# Reading a minibinder's interface with a DUF3303 protein

The target is a DUF3303 domain-containing protein from Verrucomicrobiota. Its binding site combines a helix face, neighboring strands and the loops between them, with charged residues set among hydrophobic ones.

Target sequence: MHYIAVATFSKDSRLMSELASRRRSYRYPPQFTNVQSYLDVQGGRAIIHFETDDAKAILRYTADWPEVVFDLFPVVPAESGWEAYLSSRNLTVAPGGSGGNT

Starting minibinder, 91 residues: MNLEIVGENLARIRVRASPEDAEAFQRRLAERGWEPDFVGFMRKREYPDFSVILVDDELYVLSRREFTREEAEEVMRLGEEVLEEVLEESS

Structure prediction before any mutation:
């Protein structure tokens, strides 16, 4: 399953230096695959994509970064997500499927 | 309760559960109106920013935001109530 983690942290320069140093040597849990990460250019957060089916790995990841607030949510690749939506509606075109009875 | 704050959005307690209880706990949470959040985590509608999971002998509360000890303890107590039902049935 794919995840997005929005990792929020203080912009304090001392903490930023500590986090940057730790990040340089940090290894994600081995159960994470296809990891991609981005820093917000305005600072104070990172956006991380990863794949896993292991809840223990997710807990380990968040525990490794106690100074960070993680907003974690599952996602799907957009093409696959739209395809699944269309399938759930039996190939019905999405607009108006639930709202047309009045 | 011996709540350990592990980080800005993670808390845990030790419980008398074993790894085999995790699936039964999730099912019982669902029966009590908790909803699946992601990979084994369960969320109660009244606390939309929090989710719980049982891993081995530890019950975790994970939040999408900073929480107070009091908030984490409240959600943890709700999860413990359900876990105790599961453990009583397996005895």
């Amino acid at each position: 399953m794919h995840y997005i983690a929005v990792a929020t942290f203080s912009k304090d320069s001392r903490l930023m230096s500590e986090l940057a140093s730790r990040r340089r040597s940090y290894r994600y849990p081995p159960q994470f695959t296809n990891v991609q990460s981005y820093l917000d250019v305005q600072g104070g957060r990172a956006i991380i994509h990863f794949e896993t089916d292991d809840a223990k790995a997710i807990l380990r990841y968040t525990a490794d970064w106690p100074e960070v607030v993680f907003d974690l949510f599952p996602v799907v690749p957009a093409e696959s997500g739209w395809e699944a939506y269309l399938s759930s509606r039996n190939l019905t075109v999405a607009p108006g499927g639930s709202g047309g009875n009045t | 309760m011996n709540l350990e704050i592990v980080g800005e959005n993670l808390a845990r307690i030790r419980v008398r559960a074993s790894p085999e209880d995790a699936e039964a706990f999730q099912r019982r949470l669902a029966e009590r109106g908790w909803e699946p959040d992601f990979v084994g985590f369960m969320r109660k509608r009244e606390y939309p920013d929090f989710s719980v999971i049982l891993v081995d002998d530890e019950l975790y509360v994970l939040s999408r935001r900073e929480f107070t000890r009091e908030e984490a303890e409240e959600v943890m107590r709700l999860g413990e109530e359900v876990l105790e039902e599961v453990l009583e049935e397996s005895s």

All structures and binding outcomes here are computed predictions, not measurements. Each mutant is built on and compared with the working design, the best so far, which at first is the starting minibinder.

## 1. F38I and D56L

Binder F38, on a strand, nestles against target Y3, I58, L72 and P74, while binder D56, in a loop, forms a salt bridge with target K56. Would F38I and D56L together be expected to raise or lower binding?

Lower it sharply, most likely. The mutant cannot be placed reliably on the target and is dropped. Losing either the broad aromatic ring or the charge pair could be responsible.

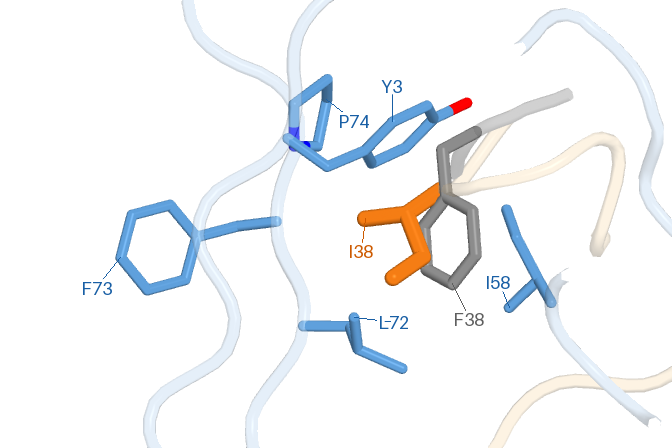
F38I, laid onto the earlier pose, with the old side chain gray, the new one orange and target Y3, I58, L72 and P74 blue. Dashes in these pictures mark polar contacts in a single prediction; the text counts only contacts that most of the models share.

## 2. G7V and Y60F

Binder loop residue G7 grazes target P66, and binder strand residue Y60 rests on target L59. Which should bind more strongly, the mutant with G7V and Y60F or the working design?

The working design, by prediction, so it stays. The mutant has no dependable docking position. Valine may restrict a loop that needs glycine's flexibility, or the tyrosine hydroxyl may matter.

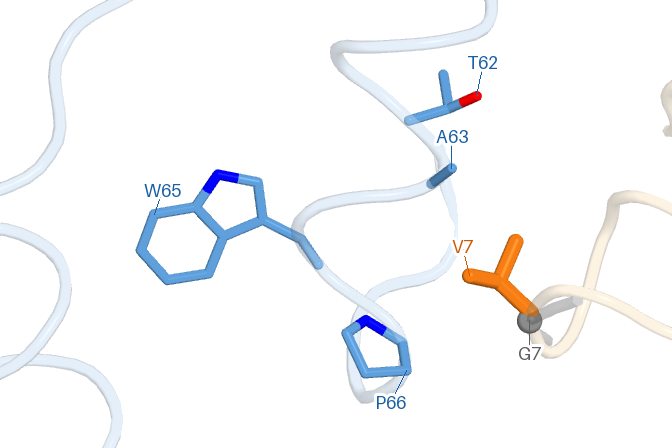
G7V beside target T62, A63, W65 and P66.

## 3. R64Y

Binder R64 reaches from a loop to form a salt bridge with D71 on a target strand. Does R64Y lose affinity?

Yes, the predicted loss is large, and arginine stays. The model finds no convincing complex, plausibly because neutral tyrosine cannot replace a positive charge facing aspartate.

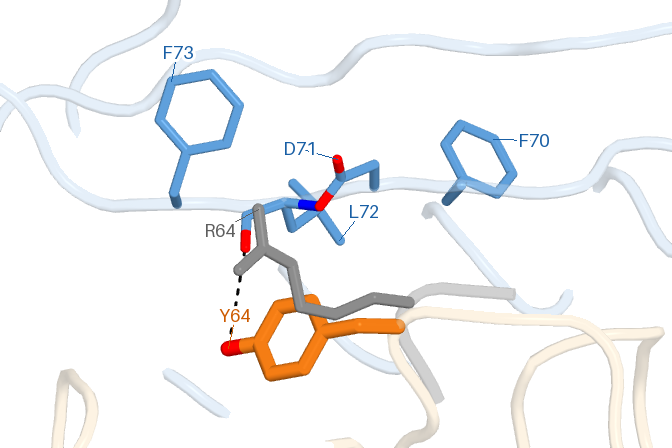
R64Y near target F70, D71, L72 and F73.

## 4. F41L

Binder F41, on a strand, leans against L59 of the target helix. How does F41L stack up against the working design?

Roughly level in predicted binding, so the change is not kept. Leucine makes no consistent contact with the target, which suggests that the ring's contact contributes little.

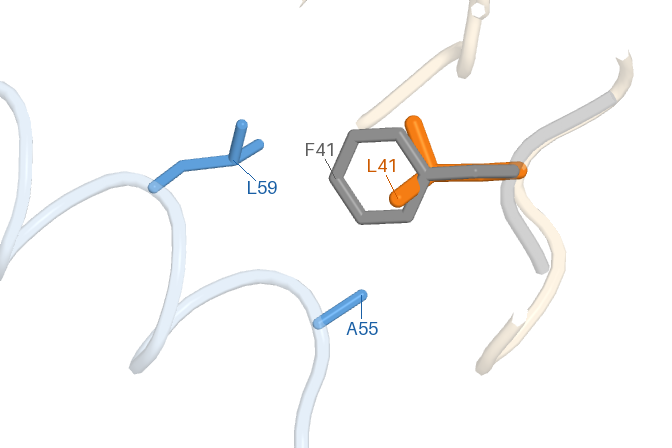
F41L opposite target A55 and L59.

## 5. D56K

Binder D56 pairs its negative charge with target K56. Would D56K be expected to raise or lower binding?

Lower it greatly, most likely, and aspartate stays. No trustworthy binding arrangement emerges. The likely cause is that an attraction becomes a repulsion between lysines.

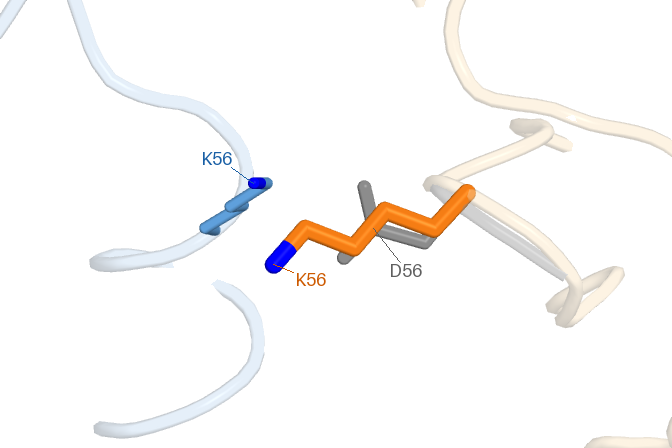
Binder D56K, laid onto the earlier pose, beside target K56.

## 6. N9Y

Binder loop residue N9 touches target V69 and hydrogen-bonds to the backbone of target F70. Which ranks higher on binding, N9Y or the working design?

The working design is predicted to be far stronger and is retained. The mutant's placement is uncertain. A bulky ring probably cannot reproduce the close polar fit of asparagine against the target backbone.

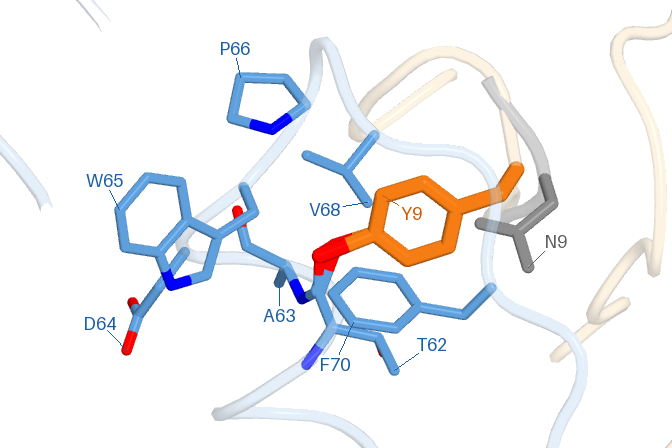
N9Y among target T62, A63, P66, V68 and F70.

## 7. F41P

Binder F41 contacts target L59 from within a strand. Does F41P cost affinity?

Yes, a great deal in the prediction, and it is discarded. The model cannot settle on a complex. Since leucine is tolerated here, the backbone is the likelier problem: proline lacks an amide hydrogen and tends to disrupt strands.

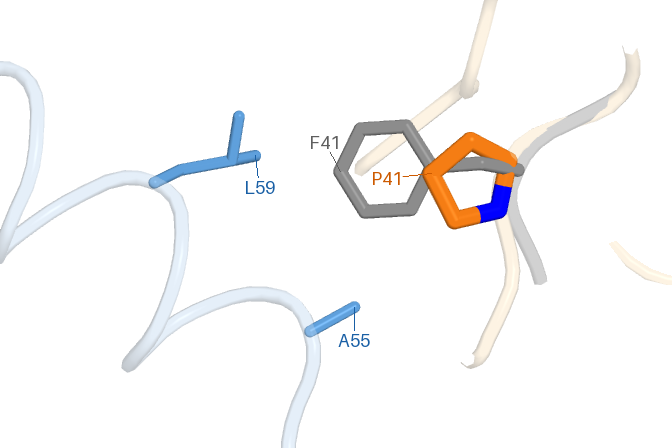
F41P, laid onto the earlier pose, near target A55 and L59.

## 8. V39L

Binder V39 sits in a loop against target Y3, D53 and A55. How does V39L compare with the working design?

It comes out ahead in predicted binding, and V39L is carried forward. Leucine meets the same target residues, so new partners do not explain the gain. Its longer side chain may simply fill the space more snugly.

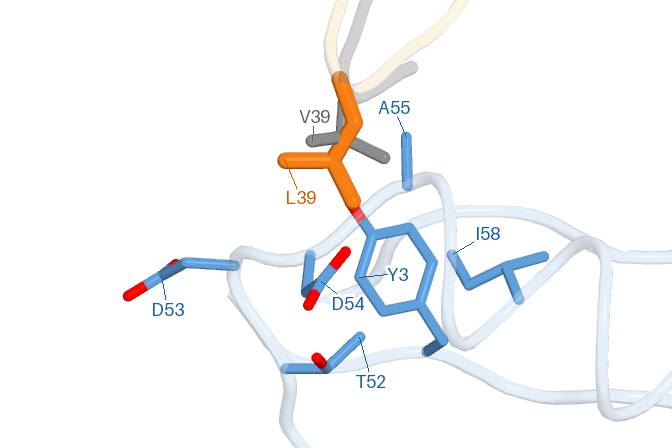
V39L with target Y3, D53, A55 and I58.

## 9. E8L

Binder loop residue E8 lies along target E67, V68 and V69, and its backbone hydrogen-bonds to that of target P66. Should E8L raise or lower binding?

Raise it greatly, the prediction says, and E8L joins the working design. Leucine keeps the backbone bond and the contacts with target E67 and V69, though not V68, and binder N9 regains contact with target V69. Removing a negative charge beside target E67 probably relieves repulsion, while leucine suits the nonpolar V69.

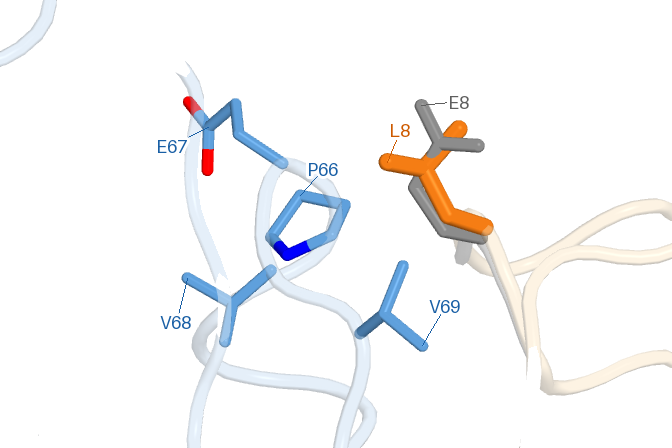
E8L alongside target P66, E67, V68 and V69.

## 10. D56E

Binder D56 still forms its salt bridge with target K56. Which should bind more strongly, D56E or the working design?

Neither; they look equivalent in the model, so aspartate remains. Glutamate preserves the bridge. Set beside D56K, this suggests that charge matters more here than side-chain length.

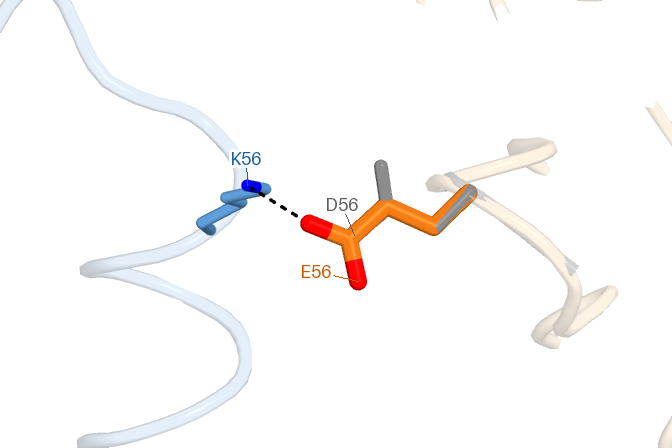
Binder D56E next to target K56.

## 11. F41W

In the working design, binder F41 now touches both A55 and L59 of the target helix. Does F41W lose affinity?

Yes, computed affinity falls steeply, and phenylalanine stays. No reliable complex is found. Tryptophan may be too large for a space that accepts phenylalanine or leucine.

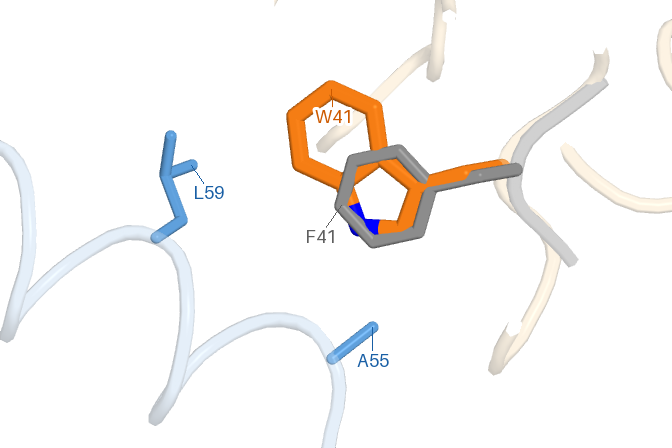
F41W facing target A55 and L59.

## 12. V6L and L8R

Binder loop residue V6 contacts target A63. Binder L8 lies against target E67 and V69 and shares a backbone hydrogen bond with target P66. How do V6L and L8R together stack up against the working design?

Ahead of it in predicted binding, and both are carried forward. L6 only brushes target A63 and P66. R8 now hydrogen-bonds to the backbone of target E67 and lies along E67, V68 and V69. Elsewhere, binder N9 loses touch with target V69, and binder V55 with target L59. A positive side chain beside the acidic E67 is a plausible benefit, but neither change is tested alone, so neither can take the credit.

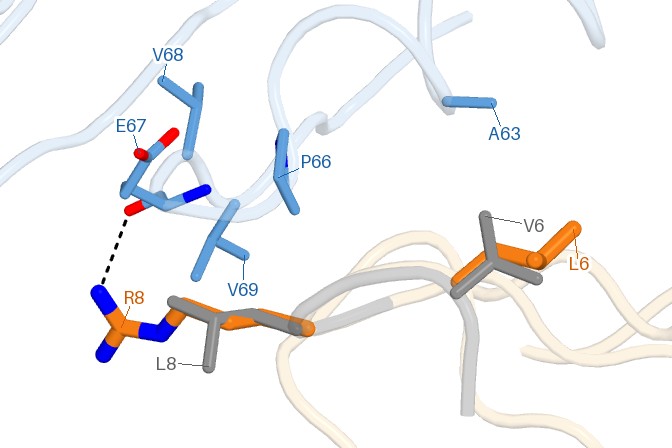
L8R and V6L with target A63, P66, E67, V68 and V69.

## 13. N9W and L10T

Binder N9 touches target F70 and hydrogen-bonds to its backbone, while binder strand residue L10 rests on target T62 and A63. Would N9W with L10T be expected to raise or lower binding?

Lower it severely, most likely, and both are dropped. The mutant has no clear position on the target. Tryptophan may crowd the backbone, as suspected for N9Y, though the smaller, more polar threonine could also weaken the helix contact.

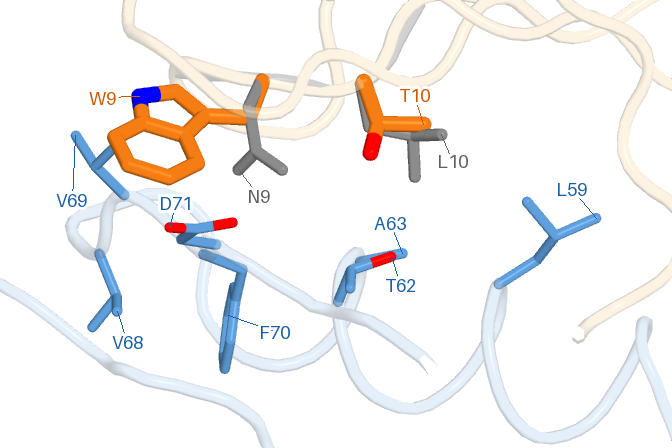
N9W and L10T, laid onto the earlier pose, near target T62, A63, V69 and F70.

## 14. R65D

Binder loop residue R65 only skims target V69 and F70. Which ranks higher on binding, R65D or the working design?

The working design, by a wide predicted margin, so arginine stays. Aspartate makes no lasting target contact, and the binder shifts position. Such light contacts do not explain the loss. The new negative charge might be repelled by target E67 or D71, or might disturb the loop holding binder R64.

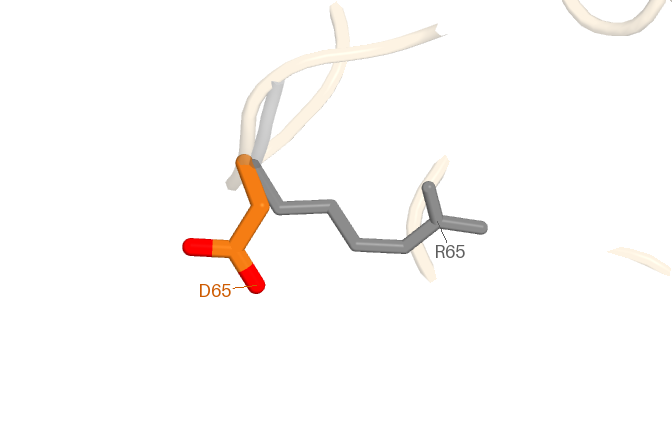
R65D, with the old binder laid onto the new pose and no target residue close enough to draw.

## 15. Y60I

Binder Y60 sets its ring against target L59. Does Y60I give up affinity?

Yes, modelled affinity drops, and tyrosine is kept. Isoleucine still reaches target L59, but binder R8 loses contact with target V68. Hydrophobic contact alone seems insufficient, and tyrosine may help seat the wider interface.

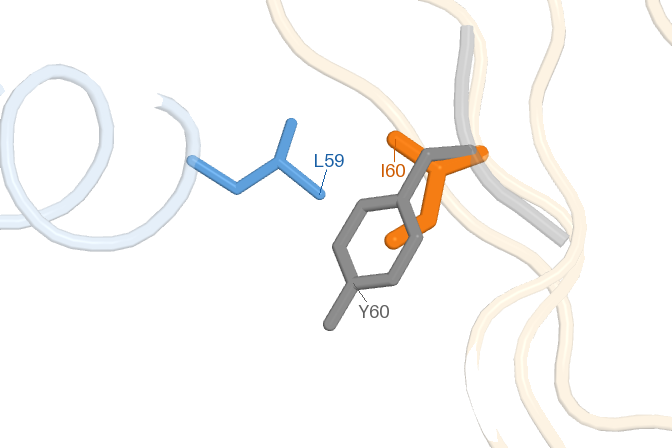
Y60I against target L59.

## 16. R8E and Y60F

Binder R8 runs along target E67, V68 and V69 and hydrogen-bonds to the E67 backbone, while binder Y60 touches target L59. How does R8E with Y60F fare against the working design?

It falls behind in predicted binding and is set aside. E8 makes a backbone bond to target P66 instead, with the same neighbors as arginine. F60 still meets target L59, but binder E66 loses contact with target V69. Renewed repulsion from target E67 would fit the E8L result, although the missing tyrosine hydroxyl may contribute.

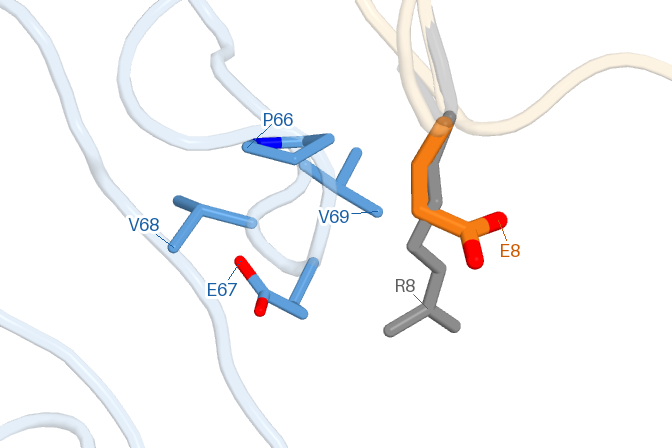
R8E beside target P66, E67, V68 and V69.

## What this target wants from a binder

The best design of the series differs from the start by V6L, E8R and V39L. It is predicted to bind far better than the start, and its interface is modelled with confidence.

Final sequence: MNLEILGRNLARIRVRASPEDAEAFQRRLAERGWEPDFLGFMRKREYPDFSVILVDDELYVLSRREFTREEAEEVMRLGEEVLEEVLEESS

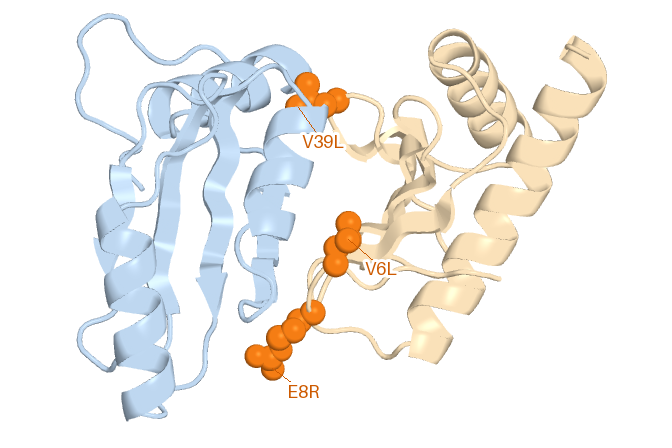
The final complex, with the target pale blue, the binder pale orange and the side chains that differ from the start as orange spheres.

The predictions favor hydrophobic cover over the target helix and adjoining strands. Binder F38 meets target Y3, I58, L72 and P74, and binder L10 meets target T62 and A63, although neither is changed in isolation. Leucine is preferred to valine at binder position 39, and tyrosine to isoleucine at 60. Binder position 41 accepts phenylalanine or leucine, but not proline or tryptophan.

Around that patch, they favor complementary charges: an acid of either length at binder position 56 for target K56, and arginine at 64 for target D71. At binder position 8, beside target E67, they favor leucine over glutamate, and better still arginine together with leucine at 6. Binder position 9 does best with the compact asparagine that bonds to the backbone of target F70. The models argue against large rings at binder position 9, a positive charge at 56, and acids at 8 or 65, even though 65 scarcely reaches the target.